Reading a minibinder interface on a Vibrio ATP-dependent protease

The surface covered on this target, an ATP-dependent protease from Vibrio, has two neighbouring parts: a patch of strands and loops, and a group of helices with exposed hydrophobic side chains. An 82-residue minibinder lays its N-terminal loop across the former and sets its first and third helices against the latter.

Target sequence: MQEVMLFPLSSIVLPEGKMRLRVFEARYKRLVVEALKGDGTFGICLFQKQASAENSELSVVGTLVKIVDFEQLDDGLLGITVTGLHRFMIRKVRTEHDGLRFAKIEPLANWPLMPLSKRGESLSQQLQQVYAQFEQLDALYDQKFFDDECWVSQRWLEILPLSNKQFDLLALELDCTVTIEYLSRALINDEQSDLDTRL

Starting binder sequence: GDDDEEDPLIEPLWVFLHIMMALKLRLRADPGFTAAEAKAEVMRRWRRRYGEPAPANDALLAAADEFLDIVAEQDRARRARQ

Structure prediction before any mutation:
């Protein structure tokens, strides 16, 4: 069973998604060094910290990411940009002395590309509005695939406030269909949502 | 548990987007919730996470104000067509 270094975060990246990280802890600086000695990859999974001392567990689904850019920031922090390659299921987690986690994983097949459905057209237009309003998000991508229902649905999952359980249920599916249904109920007007539930 | 790894500094952009999307969802779900209330809630949640004074980026705050106005107007227009 494949083992990867694990970087739990309060945000997630999915295949073809991008994220910038500021790395300052010794264990995560070690993670970057070890990744670069190999193929430049490590795993990200969703971690949710509660307002109380009670914390939820890590997500069951994570994403193998590849480091695609580096910068040394003005404050001495290491900046990296990663892109998502494929999802995986976490089977076992172990923690080394410095707190760096490792996961035994099973790879998940990427969702197939799908042309936009009618609901996907609305979700794509709304996503484009978000990217146009938030230039720092827009600037992460050289190319955007607003005509690919799979790409659009994954970009939405990265920015919506999902619980670990909601994320895992959607991310375990074999294609984007269930995610599009979820997004439609959450983000499209009442008339569209009513039609979907009544039929 | 208490064995959670200390999170690296996630860029304020991602924290901000999650707050904004939560408020977008609430604007859709609750016809009585207004853009003005959403803007106040952005500031309240931001300050709770980062303390006072909150690190502010004028461009992000301006984008948030405009975005929440657009979302609220879209919801009102769609409800009026039904």
């Amino acid at each position: 069973m494949q083992e990867v270094m694990l970087f739990p975060l309060s945000s997630i990246v999915l295949p073809e998604g991008k994220m910038r990280l500021r790395v300052f802890e010794a264990r995560y600086k070690r993670l970057v060094v070890e990744a670069l000695k190999g193929d430049g990859t490590f795993g990200i999974c969703l971690f949710q910290k509660q307002a109380s001392a009670e914390n939820s567990e890590l997500s069951v689904v994570g994403t193998l990411v590849k480091i695609v850019d580096f910068e040394q920031l003005d404050d001495g922090l290491l900046g990296i940009t990663v892109t998502g390659l494929h999802r995986f299921m976490i089977r076992k987690v172990r923690t080394e002395h410095d707190g760096l986690r490792f996961a035994k994983i099973e790879p998940l097949a990427n969702w197939p590309l799908m042309p936009l459905s009618k609901r996907g057209e609305s979700l794509s237009q709304q996503l484009q509005q978000v990217y146009a309003q938030f230039e720092q998000l827009d600037a992460l991508y050289d190319q955007k695939f607003f005509d690919d229902e799979c790409w659009v649905s994954q970009r939405w999952l990265e920015i919506l406030p999902l619980s670990n359980k909601q994320f895992d249920l959607l991310a375990l599916e074999l294609d984007c269909t269930v995610t599009i249904e979820y997004l439609s109920r959450a983000l499209i007007n009442d008339e569209q949502s009513d039609l979907d539930t009544r039929l | 548990g208490d064995d959670d790894e200390e999170d690296p500094l996630i860029e304020p952009l991602w924290v901000f987007l999650h707050i904004m999307m939560a408020l977008k969802l609430r604007l859709r779900a609750d016809p009585g919730f207004t853009a003005a209330e959403a803007k106040a809630e952005v500031m309240r949640r931001w300050r709770r996470r980062y303390g006072e004074p909150a690190p502010a980026n004028d461009a992000l705050l301006a984008a948030a104000d405009e975005f929440l106005d657009i979302v609220a107007e879209q919801d009102r227009a769609r409800r009026a067509r039904q």

Every structure and outcome here is a computed prediction, with nothing measured in a laboratory. Each candidate is built from and compared with the reference, the best design so far, which is initially the starting binder.

The first candidate carries L60H, in the third helix, where leucine rests against target F134. The replacement yields a binder predicted to be equivalent to the reference, and is not kept. Histidine instead meets target Q136 and hydrogen-bonds to it, so a polar contact may offset the lost hydrophobic one.

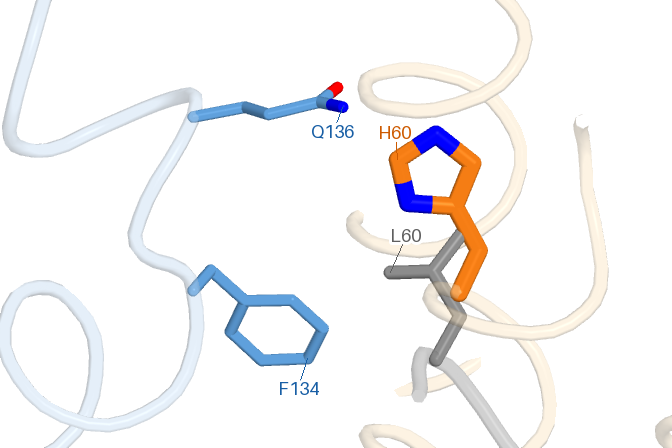
L60H, with the old side chain gray, the new one orange, and target F134 and Q136 blue. Only one of the repeated predictions is pictured each time, with dashes for its possible hydrogen bonds; the discussion ignores those that don't recur across predictions.

L9H changes a loop leucine that touches target F24. The resulting binder is predicted to grip far more firmly and becomes the reference. Histidine nestles among target F7, L9, F24, E25 and Y28 and hydrogen-bonds to E25 and the backbone of R22. The binder's main chain also bonds to target R22 at positions 8 and 9, which probably fastens the loop to that strand.

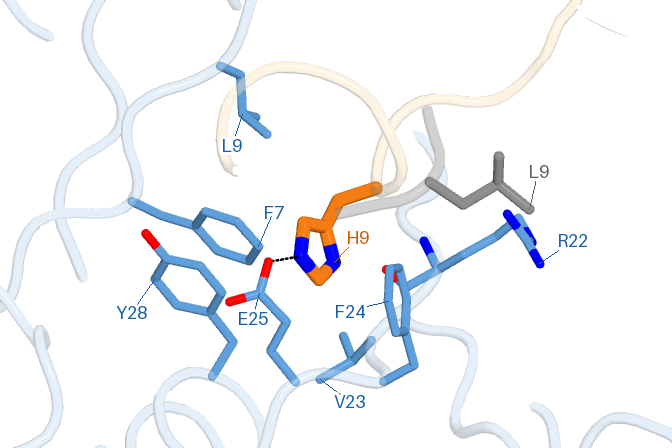
L9H beside target F7, L9, R22, F24, E25 and Y28.

D4L/K24I alters a loop aspartate with no lasting contact and a first-helix lysine that grazes target Q126 and L187. Binding is expected to stay level, so the reference stands. Leucine only brushes target S10 and F47, and isoleucine finds no regular partner, suggesting that neither buries much surface.

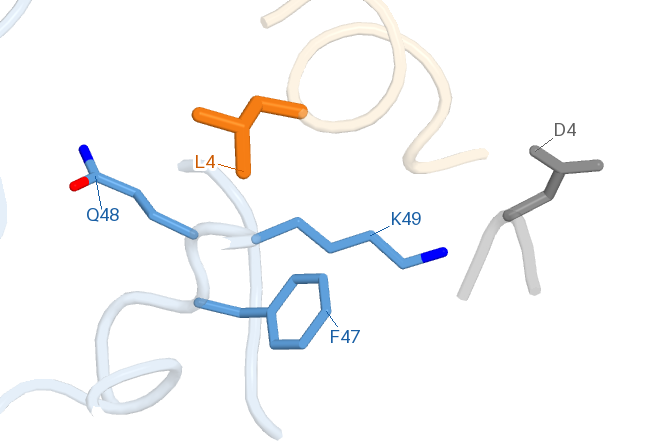
D4L near target F47, Q48 and K49, with the old binder overlaid on the new pose.

In E11L/L13G, the outgoing loop glutamate forms a salt bridge with target R20 and a hydrogen bond with Q136, while the first-helix leucine lies against target Q136 and L137. The pair yields a much looser binder in prediction and is dropped. The new leucine touches target R20, L21 and R22 but cannot make either polar bond, and glycine hardly reaches Q136. Either loss could contribute.

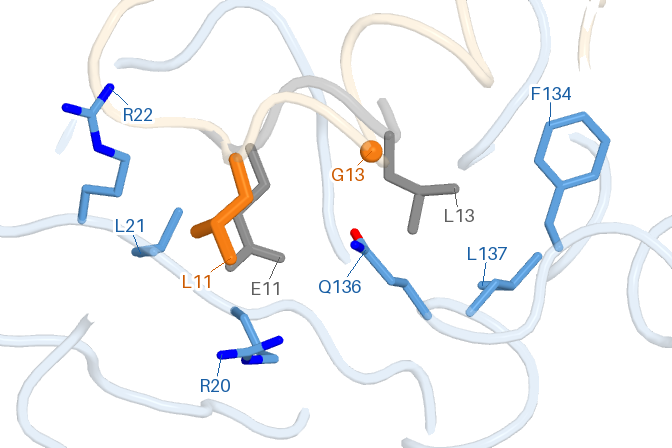
E11L/L13G with target R20, L21, R22, Q136 and L137.

E5Q/H9W replaces a free loop glutamate and the histidine lodged by target F7, F24 and Y28. The modelled grip is about as firm, leaving the reference unchanged. Glutamine reaches target K49. Tryptophan keeps the packing and the main-chain bond to target R22 but loses the hydrogen bond to E25, which may therefore be dispensable.

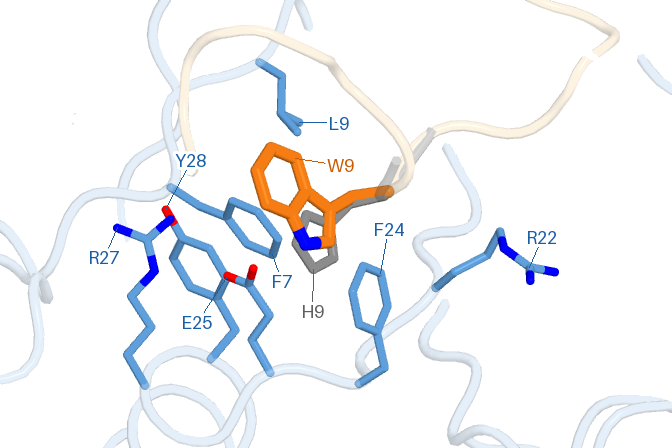
H9W among target F7, L9, R22, F24, E25 and Y28.

G1E/W14M changes the unengaged N-terminal glycine and a first-helix tryptophan that contacts target M19, L137 and E158. Binding is expected to decrease, and the pair is set aside. Position 1 stays unengaged, while methionine merely skims target S11, E158 and I159. Losing the broad ring is the likelier cause, though neither replacement is tested alone.

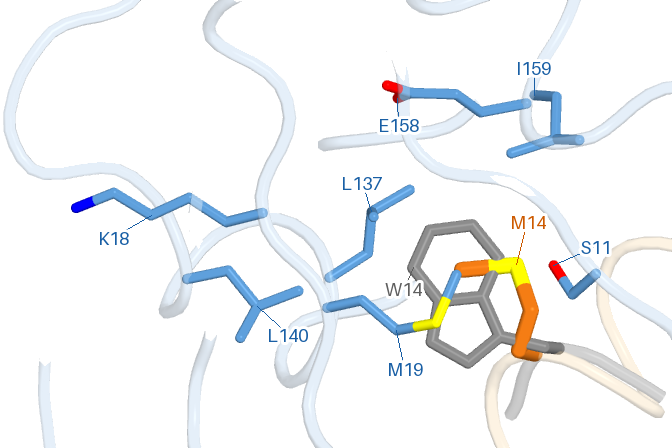
W14M beside target S11, M19, L137, E158 and I159.

E11D shortens the loop side chain that bonds to target R20 and Q136. It yields a predicted looser binder and is not kept. Aspartate still touches R20, but both the salt bridge and the hydrogen bond disappear. Since the charge is unchanged, reach appears to matter here.

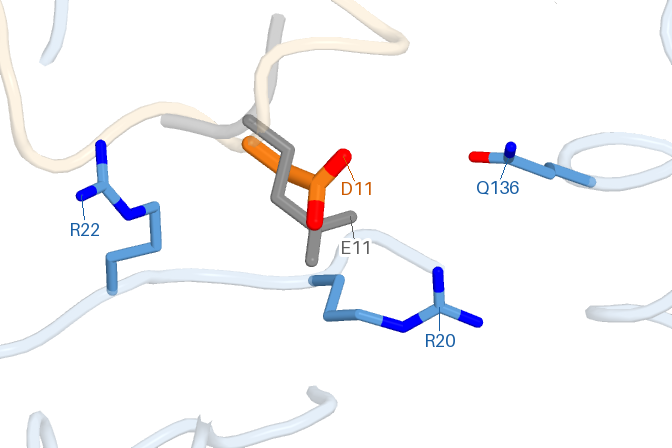
E11D with target R20, R22 and Q136.

L13H replaces the first-helix leucine lying on target Q136 and L137. This binder is predicted to grip far less firmly, so leucine stays. Histidine has the same neighbours, but binder L17 loses target L137, and binder A63 and E66 lose hydrogen bonds to target Q133. A polar ring probably fits this hydrophobic spot poorly and unsettles nearby contacts.

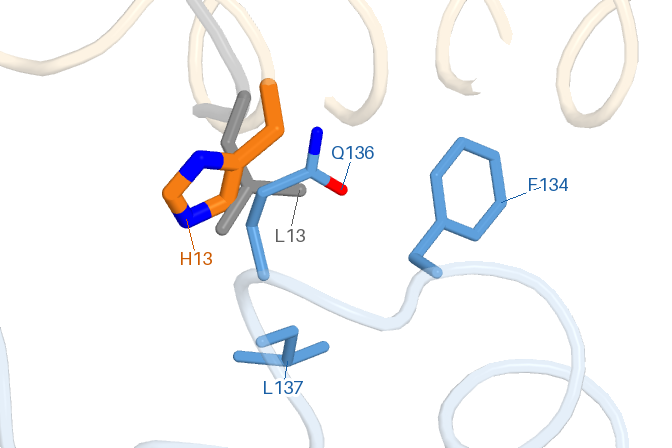
L13H against target F134, Q136 and L137.

R28K/R81V alters a first-helix arginine hydrogen-bonded to target N189 and the backbone of I188, plus a third-helix arginine without a stable partner. Binding is expected to hold level, and neither is adopted. Lysine bonds to the target backbone at R185, A186 and I188, plausibly doing a similar job, while valine stays free.

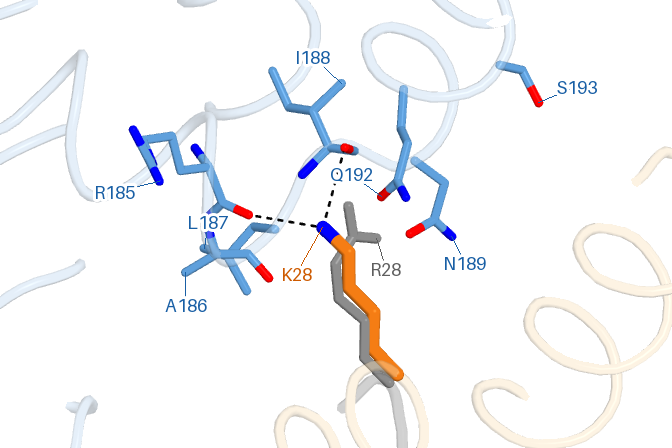
R28K near target R185, A186, I188 and N189.

H9N removes the loop ring that sits among target F7, L9, F24, E25 and Y28. It yields a binder computed to be on a par with the reference, which stays. Of that group asparagine touches only F7, yet it retains the hydrogen bonds to target R22. This suggests that anchoring the loop matters more than extensive packing.

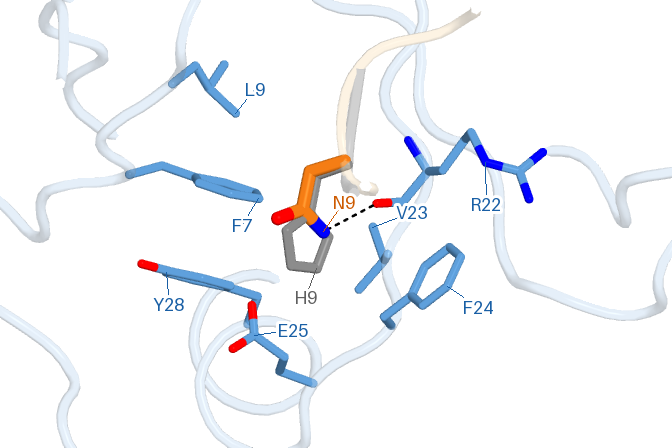
H9N beside target F7, L9, R22, F24, E25 and Y28.

G1N changes the binder's first residue, which has no persistent contact. The predicted grip is about as firm as before, and glycine remains. Asparagine finds no partner either, as might be expected at a mobile chain end.

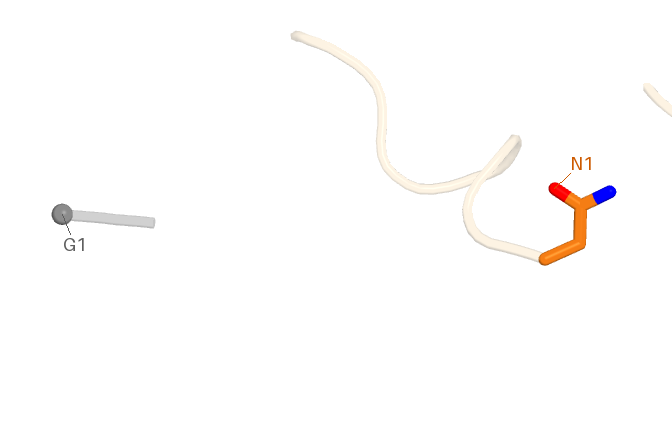
G1N, with the old binder overlaid on the new pose and no target residue near enough to draw.

F67L replaces a third-helix ring resting on target V130, Q133 and F134. Binding is expected to decrease, so the reference holds. Leucine keeps F134 and reaches target L199 but gives up V130 and Q133. The smaller side chain probably covers this helix less well.

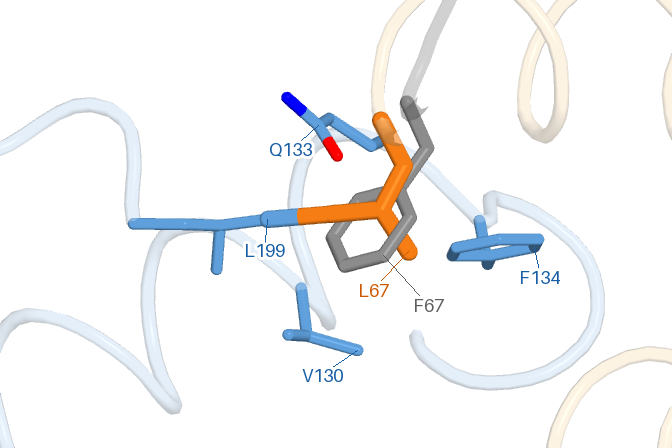
F67L with target V130, Q133, F134 and L199.

M20V changes a first-helix methionine that has no consistent contact in the reference. It yields a predicted tighter binder, which becomes the new reference. Valine settles against target F134, while binder M21 gains target V130 and binder K24 hydrogen-bonds to target Q126. The compact side chain may seat the helix better, even though binder L60 loses its contact with F134.

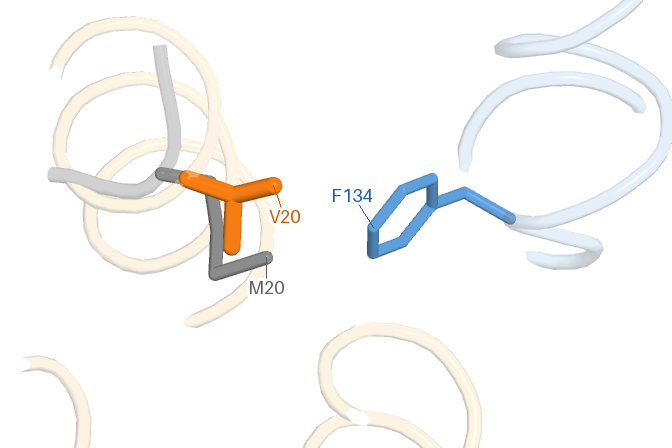
M20V beside target F134.

F16V/F67Y alters an unengaged first-helix phenylalanine and the third-helix ring now lying across target Q129, V130, Q133 and F134. This binder is predicted to grip more firmly, and both replacements are carried forward. Tyrosine keeps the same partners, valine lightly touches target F134, and binder L60 returns to F134. Packing there may improve, but the contacts do not reveal which replacement helps.

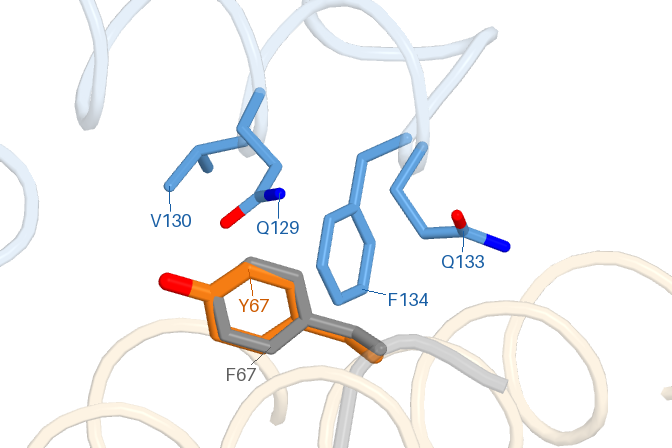
F67Y against target Q129, V130, Q133 and F134.

H9K/R28S replaces the loop histidine bonded to target R22 and E25, and the first-helix arginine that now engages target L187, I188 and D190. Binding is expected to stay level, so neither is kept. Lysine lies along target F7, L9, F24 and Y28 and preserves the main-chain bond to R22. Serine scarcely reaches D190, suggesting that the arginine adds little, unless the lysine compensates.

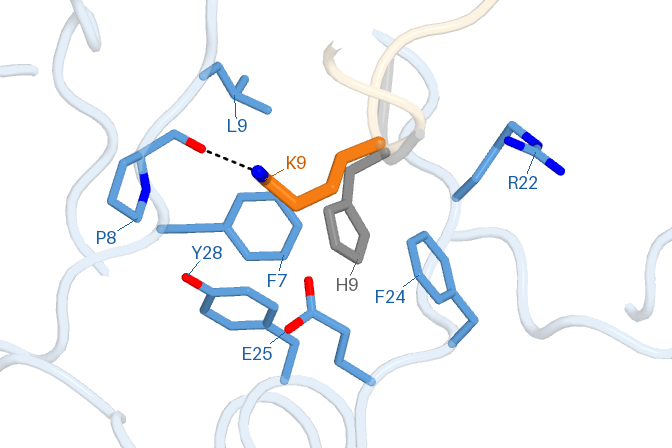
H9K among target F7, P8, L9, R22, F24 and Y28.

The best design of the series carries L9H/F16V/M20V/F67Y. Its interface is modelled with confidence, and it is predicted to bind far better than the start.

Final binder sequence: GDDDEEDPHIEPLWVVLHIVMALKLRLRADPGFTAAEAKAEVMRRWRRRYGEPAPANDALLAAADEYLDIVAEQDRARRARQ

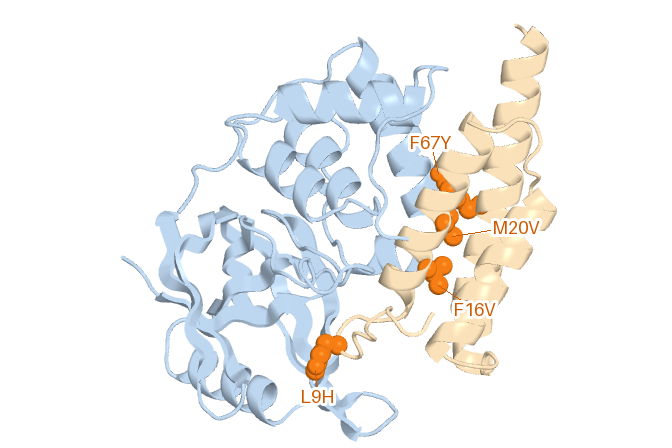
The whole final complex, with the target pale blue, the binder pale orange, and side chains that differ from the start as orange spheres.

The predictions favor a binder whose loop is anchored along the target's strand. At binder position 9, histidine outperforms leucine, and candidates with tryptophan, asparagine or lysine match histidine; all but leucine pair their main chain with target R22. Position 11 favors glutamate, long enough to form a salt bridge with target R20.

Around target F134, L137 and I159, the predictions favor well-fitted hydrophobic packing from the binder: leucine at 13, probably tryptophan at 14, valine at 20 and an aromatic ring at 67, best as tyrosine together with valine at 16. Binder L17, H18 and M21 also line this surface but are untested, while positions 1, 4, 5, 24, 28, 60 and 81 appear to tolerate the replacements tried. The changes to avoid are shortening the acid at 11, placing histidine or probably glycine at 13, and trading the ring at 67, and likely that at 14, for a smaller aliphatic side chain.